# Substitutions in a minibinder against a Methanobacterium HEPN domain-containing protein

The target is a HEPN domain-containing protein from Methanobacterium.

Target sequence: MNYNRYKKGNIVQICIDYELIEKELKESRYDLESAENSIKSGNYKWAIVQSYYSMFHAFRGLLFSRGYKEKSHSGLKFAIKNLFVNYGIISDDIFLDFDAAMKAREMADYSYIYDEKIALDIIESSKKLINEVESSF

Starting binder sequence: SIEEALEEILENGTDVEEMEDAIVEVRDEIMEIARALRAAGDPDAIEEAYKLYGAMFALDKALDIPVEIGYNEEAIELIKEKVSEALEALQ

The two are predicted to dock like this:
């Protein structure tokens, strides 16, 4: 592997483990259910956070299926772009939804910017992303 | 424990790659604990899960620092700032 020092820790190689992949996809669905419950309770901040992690786990499962694991969320985003989006396996629209969800989570946590509309939008994005990831298997 | 692992990184961390590996392990452990707390479902468990998500947010930021500025001595101090924030979130 030829890379410079600042890219060294983005992702690591792992053994492909189908039970681990299934666990990530199950976690994704659990986080989506949690986000939908948070909406019902008026907890829009948590709905955004939970729907983001739903998307994260789905993409993490997809990355695990190729024998890689992320070290950081930026590393996951980079790997999904290069291994799946650039090859048309994951659509550009779904990738942009993931990027928007990352920003929405950051705004909710750092800037305390969240509302019901944002939460519902990210939940819908999560549903679409999970469906596309599961269909790619 | 999570706190002991984070304190070890804060006190003895001198290599970005080793710190990164340790932080990834702690983040993954936090995710497992948060899942168990959500499954329990009672208000106290959910409140504890919220603290864990706060800590994970700080650790996610720590893990982005080497990506943003490189694997150098400046990154060590910035990573430790985020580890301290994660410890605060667990309080």
């Amino acid at each position: 592997m030829n890379y410079n020092r600042y890219k060294k820790g983005n992702i690591v190689q792992i053994c492909i483990d189908y039970e681990l992949i299934e666990k990530e996809l199950k976690e994704s669905r659990y986080d989506l259910e949690s986000a939908e419950n948070s909406i019902k309770s008026g907890n829009y901040k948590w709905a955004i956070v939970q729907s983001y992690y739903s998307m994260f786990h789905a993409f993490r499962g997809l990355l695990f299926s190729r024998g890689y694991k992320e070290k950081s969320h930026s590393g996951l985003k980079f790997a999904i772009k290069n291994l799946f989006v650039n090859y048309g396996i994951i659509s550009d629209d779904i990738f942009l939804d993931f990027d928007a969800a990352m920003k929405a989570r950051e705004m909710a946590d750092y800037s305390y910017i969240y509302d019901e509309k944002i939460a519902l939008d990210i939940i819908e994005s999560s549903k679409k992303l999970i469906n596309e990831v599961e269909s790619s298997f | 424990s999570i706190e002991e692992a984070l304190e070890e990184i804060l006190e003895n961390g001198t290599d970005v790659e080793e710190m990164e590996d340790a932080i990834v392990e702690v983040r993954d452990e936090i995710m497992e604990i948060a899942r168990a707390l959500r499954a329990a479902g009672d208000p106290d468990a959910i409140e504890e899960a919220y603290k864990l998500y706060g800590a994970m947010f700080a650790l996610d930021k720590a893990l982005d620092i080497p990506v943003e500025i490189g694997y150098n001595e400046e990154a060590i101090e910035l990573i430790k700032e985020k580890v301290s924030e994660a410890l605060e979130a667990l309080q």

All structures and outcomes here are computed by structure prediction, and no binding was measured.

## Binder Met31 to Phe and Val67 to Phe

Predicted affinity rises over the starting design. In binder helix 2, Phe31 keeps methionine's packing against target Tyr53 and Phe56 and also reaches His57 and Arg60. In helix 3, Val67 touches only target Asn10, whereas Phe67 adds Gly9, Ser74, Gly75 and Phe78. The larger rings probably cover more surface, though their contributions cannot be separated. This mutant becomes the baseline, the best design so far, on which subsequent substitutions are made.

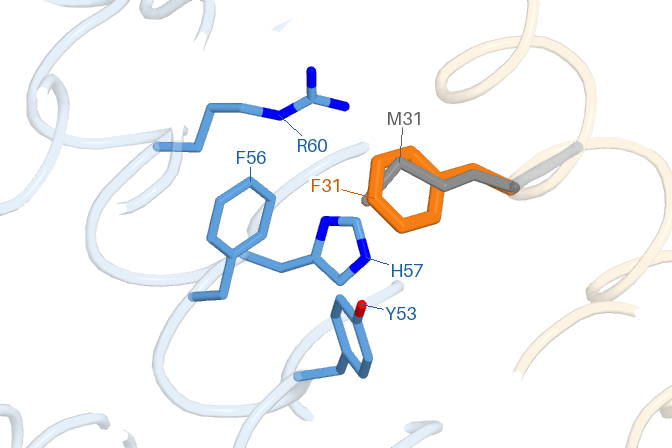
Binder Met31 to Phe beside target Tyr53, Phe56, His57 and Arg60, with the old side chain gray, the new one orange and target residues blue. Dashes in these pictures mark polar contacts in a single prediction; the description keeps to bonds found in a majority of the models.

## Binder Arg27 to Gln

This mutant is inferior by the score. Arg27, in helix 2, forms a salt bridge with target Glu70 and a hydrogen bond to the Lys71 backbone, while the shorter, neutral glutamine makes no lasting contact. Binder Asp28 also loses its salt bridge to target Lys69. Arginine's interactions apparently outweigh its proximity to the positive target Arg60 and Lys69, and it is retained.

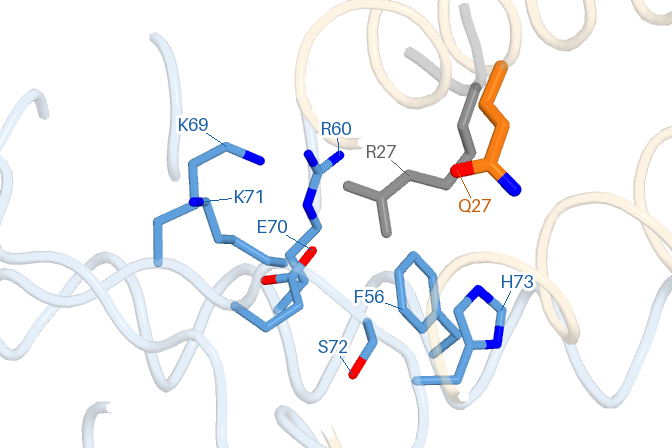
Binder Arg27 to Gln near target Arg60, Lys69, Glu70 and Lys71.

## Binder Asp21 to Tyr and Met56 to Ile

Computed binding goes down sharply, and the baseline stands. Tyr21, in helix 2, gives up aspartate's salt bridge to target Lys71 and finds no stable partner. Ile56, in helix 3, rests against target Tyr53 as methionine does. Elsewhere, binder Asp60 loses its salt bridge to target Arg105, so the damage may extend beyond the substituted sites.

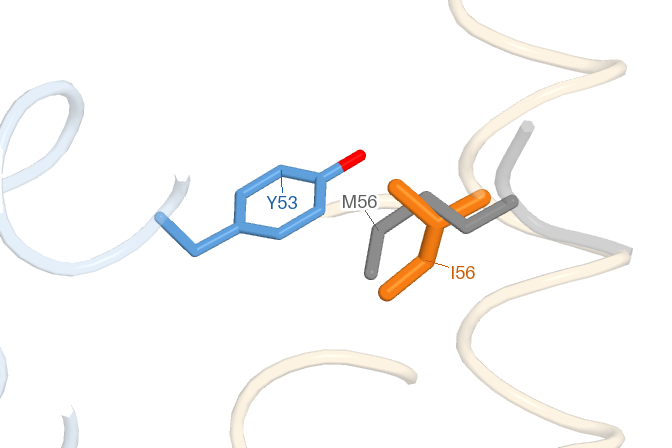
Binder Met56 to Ile beside target Tyr53.

## Binder Tyr53 to Lys

Predicted affinity is lower. Binder Tyr53, in helix 3, lies against target Trp46 and Val49. Lysine leaves these for a salt bridge with target Asp31, a hydrogen bond to His57 and contact with the target's own Tyr53. The new polar interactions seem a poor exchange for burying a ring against a hydrophobic patch, and tyrosine stays.

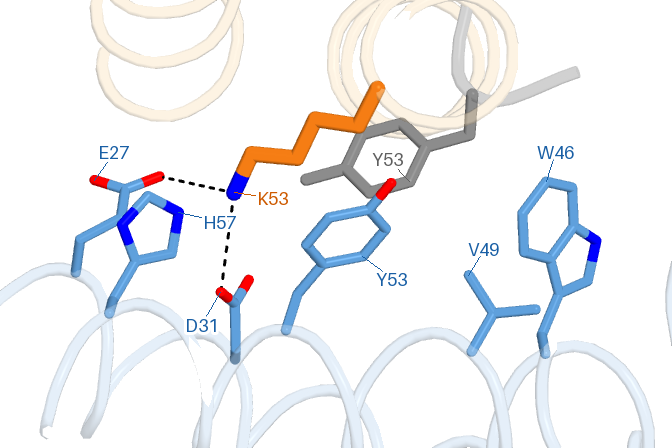
Binder Tyr53 to Lys among target Asp31, Trp46, Val49, Tyr53 and His57.

## Binder Phe31 to Tyr and Tyr50 to Gln

Relative to the baseline, predicted affinity falls. Tyr31 hydrogen bonds to target Glu27, Asp31 and His57 but no longer packs against Tyr53, Phe56 or Arg60, suggesting that the hydroxyl draws the ring out of its seat. Gln50, in helix 3, still touches target Trp46, though without an aromatic face. Either could be responsible, and neither is kept.

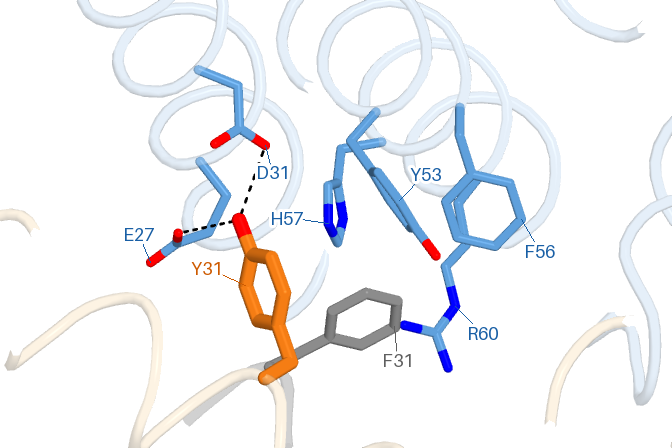
Binder Phe31 to Tyr among target Glu27, Asp31, Tyr53, Phe56, His57 and Arg60.

## Binder Asp28 to Tyr

The mutant is far inferior by the score and is discarded. Asp28, in helix 2, pairs with both target Arg60 and Lys69, whereas the tyrosine version cannot be placed reliably on the target. This basic patch probably needs a compact negative partner, although lost charge and added bulk cannot be told apart.

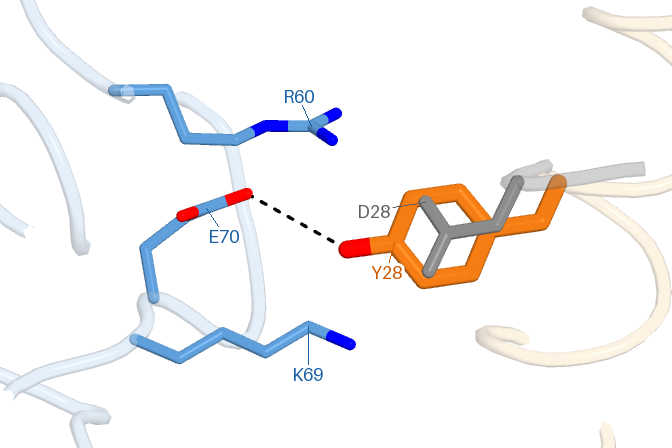
Binder Asp28 to Tyr near target Arg60, Lys69 and Glu70.

## Binder Arg35 to Glu and Asp64 to Glu

Computed binding goes down steeply, with no dependable binding mode. In the baseline, which is retained, Arg35 in helix 2 forms a salt bridge with target Glu27, so charge reversal plausibly introduces repulsion. Asp64, in helix 3, hydrogen bonds to the side chain and backbone of target Ser74, a geometry that the longer glutamate may not preserve.

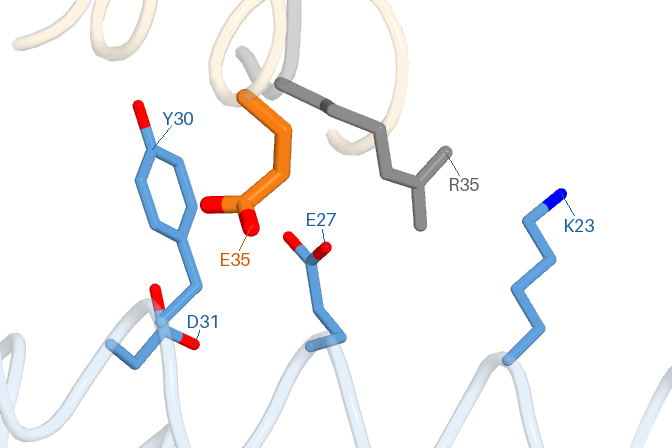
Binder Arg35 to Glu, overlaid on the baseline pose, near target Lys23, Glu27, Tyr30 and Asp31.

## Binder Tyr50 to Trp and Phe67 to Met

Predicted affinity is much lower, so both substitutions are dropped. Trp50 keeps the contact with target Trp46 and adds Gln50. Met67 retains target Gly9 and Asn10 but loses Ser74, Gly75 and Phe78, and binder Asp64 loses its bond to the target Ser74 backbone. Loosening around position 67 is a likely cause, but a cost from tryptophan is not excluded.

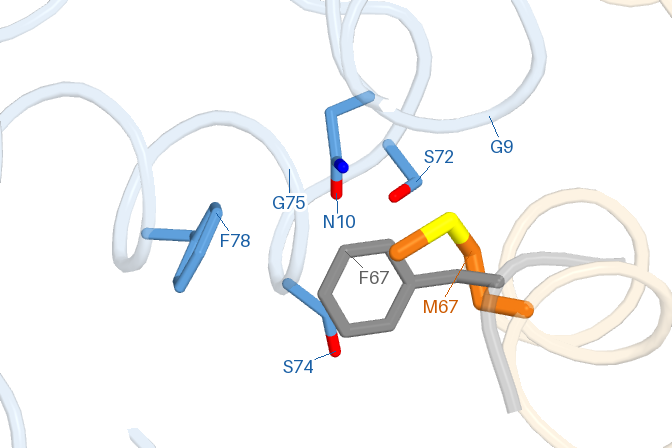
Binder Phe67 to Met near target Gly9, Asn10, Ser74, Gly75 and Phe78.

## Binder Phe57 to Tyr

Predicted affinity is essentially unchanged. Either ring, in helix 3, packs against target Arg105, Glu106, Asp109 and Tyr110. This polar surface appears to tolerate the hydroxyl without rewarding it, and the baseline keeps phenylalanine.

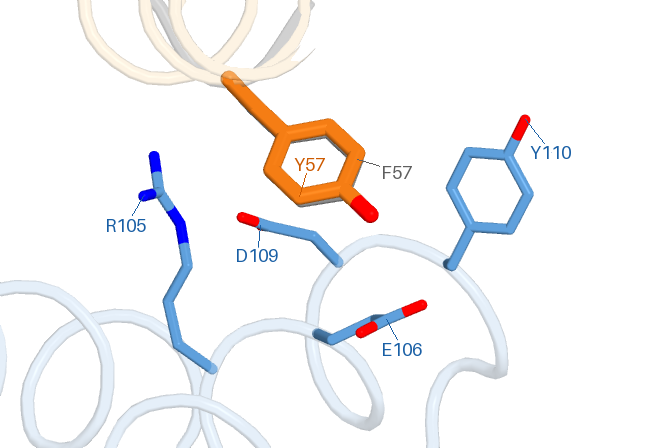
Binder Phe57 to Tyr beside target Arg105, Glu106, Asp109 and Tyr110.

## Binder Ala39 to Pro, Asp64 to Leu and Phe67 to Ile

By the score this mutant is far inferior, and its position on the target is uncertain. Ala39 has no persistent target contact, but proline could distort helix 2. Leucine cannot reproduce the side-chain hydrogen bonding of Asp64 to target Ser74, and isoleucine lacks the reach of Phe67. Any of these might contribute, and none is carried forward.

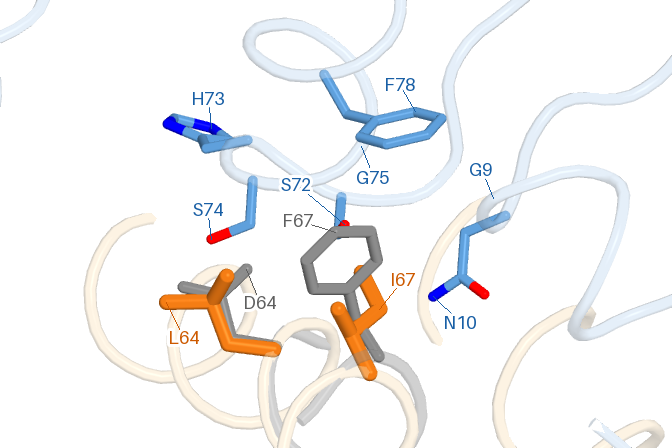
Binder Phe67 to Ile and Asp64 to Leu, overlaid on the baseline pose, near target Gly9, Asn10, Ser74 and Phe78.

## Binder Tyr53 to Leu, Asp60 to Arg and Tyr71 to Ser

Predicted affinity falls heavily, and no credible complex emerges. The substitutions remove the ring lying on target Trp46 and Val49, and the loop tyrosine that hydrogen bonds to target Asn10. In helix 3, Asp60 bonds to target Tyr53 and His73 and pairs with Arg105, so an arginine there could bring both crowding and repulsion. The baseline is unchanged.

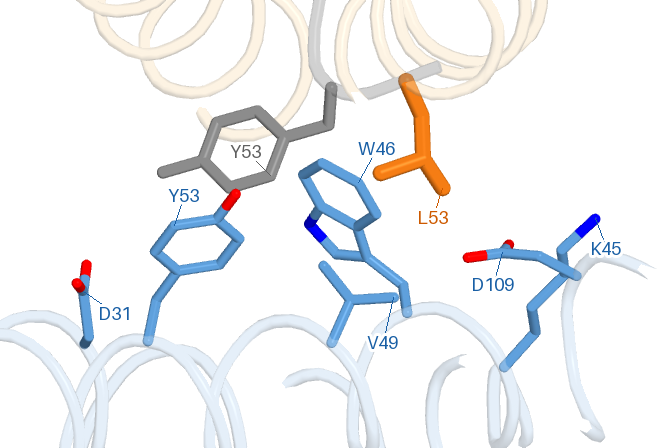
Binder Tyr53 to Leu near target Trp46, Val49 and Tyr53.

## Binder Asp21 to Tyr and Phe31 to Tyr

Computed binding goes down by a wide margin, and the pair is not adopted. Tyr21 again forfeits the salt bridge to target Lys71. Tyr31 hydrogen bonds to target Asp31 and His57 while losing Phe56 and Arg60. Both mutants with Tyr21 show large losses, which casts suspicion on it, although it is never tested alone.

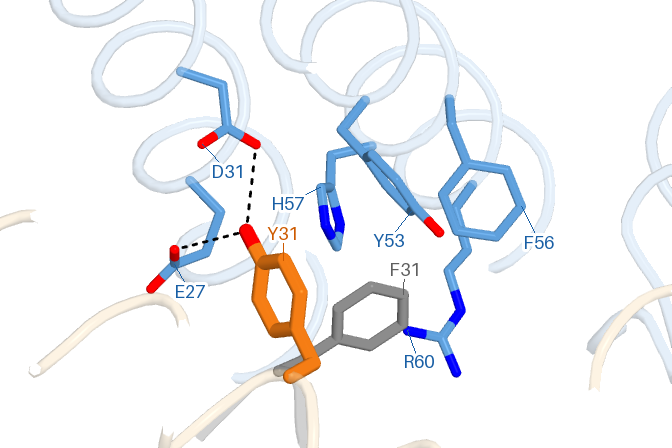
Binder Phe31 to Tyr near target Asp31, Tyr53, Phe56, His57 and Arg60.

## Binder Glu32 to Asp

This mutant is superior by the score and becomes the baseline. The shorter acid in helix 2 preserves the salt bridge to target Lys23. However, it sits near the like-charged target Glu27, which also loses its salt bridge with binder Arg38. The contacts do not explain the gain.

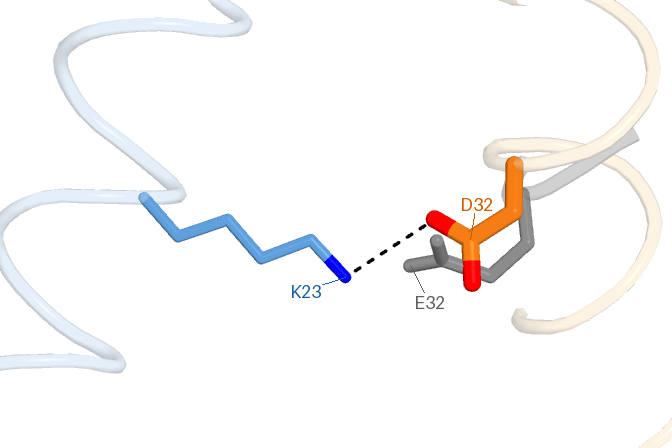
Binder Glu32 to Asp beside target Lys23.

## Binder Val24 to Tyr, Asp60 to Tyr and Phe67 to Ser

Predicted affinity is far lower, with no trustworthy pose, and the baseline holds. Bulky rings replace Val24, which touches target Lys71 from helix 2, and Asp60, which sits against target His73. Serine removes the ring spanning target Lys7, Asn10, Ser74, Gly75 and Phe78. Crowding, lost packing or both may be responsible.

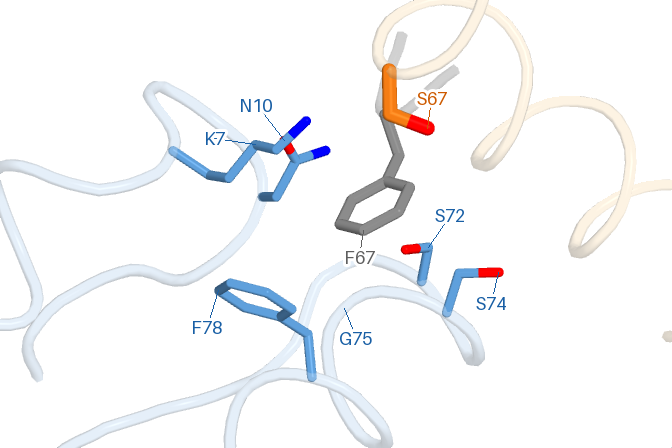
Binder Phe67 to Ser, overlaid on the baseline pose, near target Lys7, Asn10, Ser74, Gly75 and Phe78.

## Binder Met56 to Glu and Asp60 to Ser

Computed binding goes up, and both substitutions enter the baseline. Met56 only packs against target Tyr53, whereas Glu56 takes over the hydrogen bonds to target Tyr53 and His73 previously made by Asp60. Ser60 fits against target Ser72 and His73 and bonds to the His73 backbone. The carboxylate in effect moves one helical turn, suggesting that the substitutions cooperate. The binder also shifts, and the salt bridges from its position 60 to target Arg105 and its Asp21 to target Lys71 prove dispensable in this model.

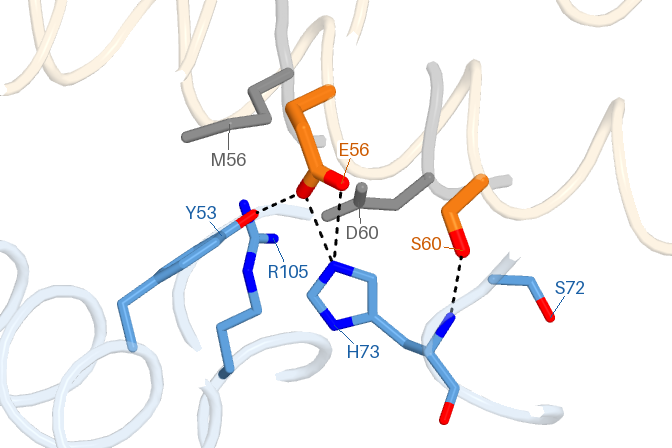
Binder Asp60 to Ser and Met56 to Glu near target Tyr53, Ser72, His73 and Arg105.

## Binder Phe57 to Gln, Leu63 to Ala and Tyr71 to Arg

Predicted affinity rises, and all three are kept. Gln57 gives up phenylalanine's contacts with target His73 and Glu106, stays against Arg105 and Tyr110, and adds a hydrogen bond to Arg105. Ala63, in helix 3, preserves leucine's backbone bond to target Asn10 and contact with Lys71. Tyr71 only grazes target Lys71, and arginine puts a like charge near it. The new hydrogen bond is a plausible benefit, but no substitution is isolated.

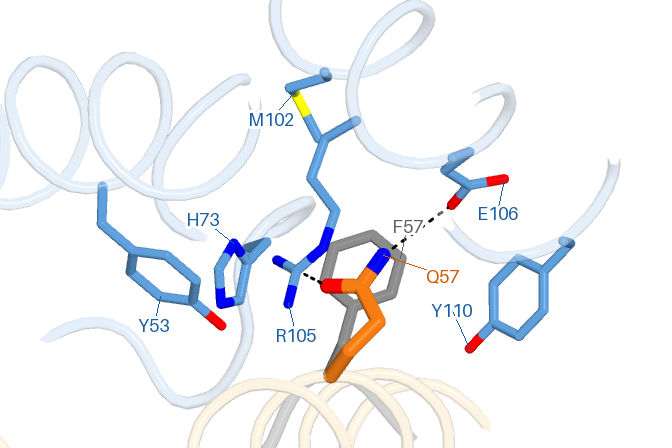
Binder Phe57 to Gln near target His73, Arg105, Glu106 and Tyr110.

## Final design

The last mutant is the best overall, with a confidently modelled interface and much higher predicted affinity than the starting design. It carries Phe31, Asp32, Glu56, Gln57, Ser60, Ala63, Phe67 and Arg71.

Final binder sequence: SIEEALEEILENGTDVEEMEDAIVEVRDEIFDIARALRAAGDPDAIEEAYKLYGAEQALSKAADIPFEIGRNEEAIELIKEKVSEALEALQ

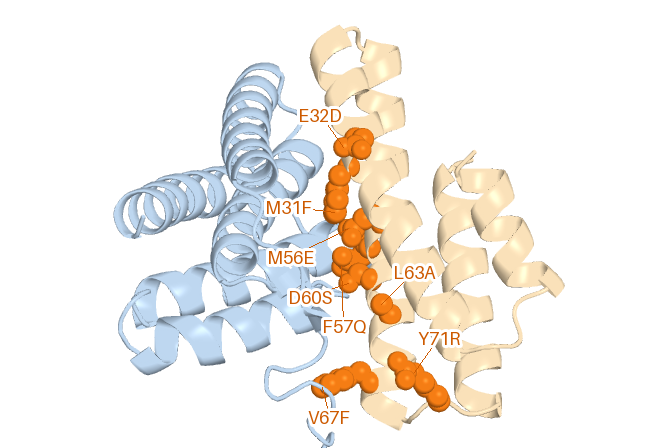
The final complex, with the target pale blue, the binder pale orange and side chains that differ from the start as orange spheres.

## What the target wants from a binder

The predictions favor aromatic packing flanked by matched charges. Binder Phe31 covers target Tyr53, Phe56, His57 and Arg60, binder Tyr50 and Tyr53 cover target Trp46 and Val49, and binder Phe67 lies on the target's Gly9 and Asn10 loop. Along helix 2, they favor Arg27 for target Glu70, acids at 28 for target Arg60 and Lys69 and at 32 for target Lys23, and arginines at 35 and 38 facing target Glu27.

Helix 3 does best with polar groups in its middle: Glu56 with a small Ser60 at target His73, Gln57 at target Arg105, and Asp64, which finally bonds to target Asn10 and Ser72.

The clearest changes to avoid, each tested alone, are binder Arg27 to Gln, Asp28 to Tyr and Tyr53 to Lys. On the weaker evidence of combined substitutions, the predictions also disfavor tyrosine at binder positions 21 and 31, charge reversal at 35, bulky residues at 60, and replacing Asp64 or Phe67.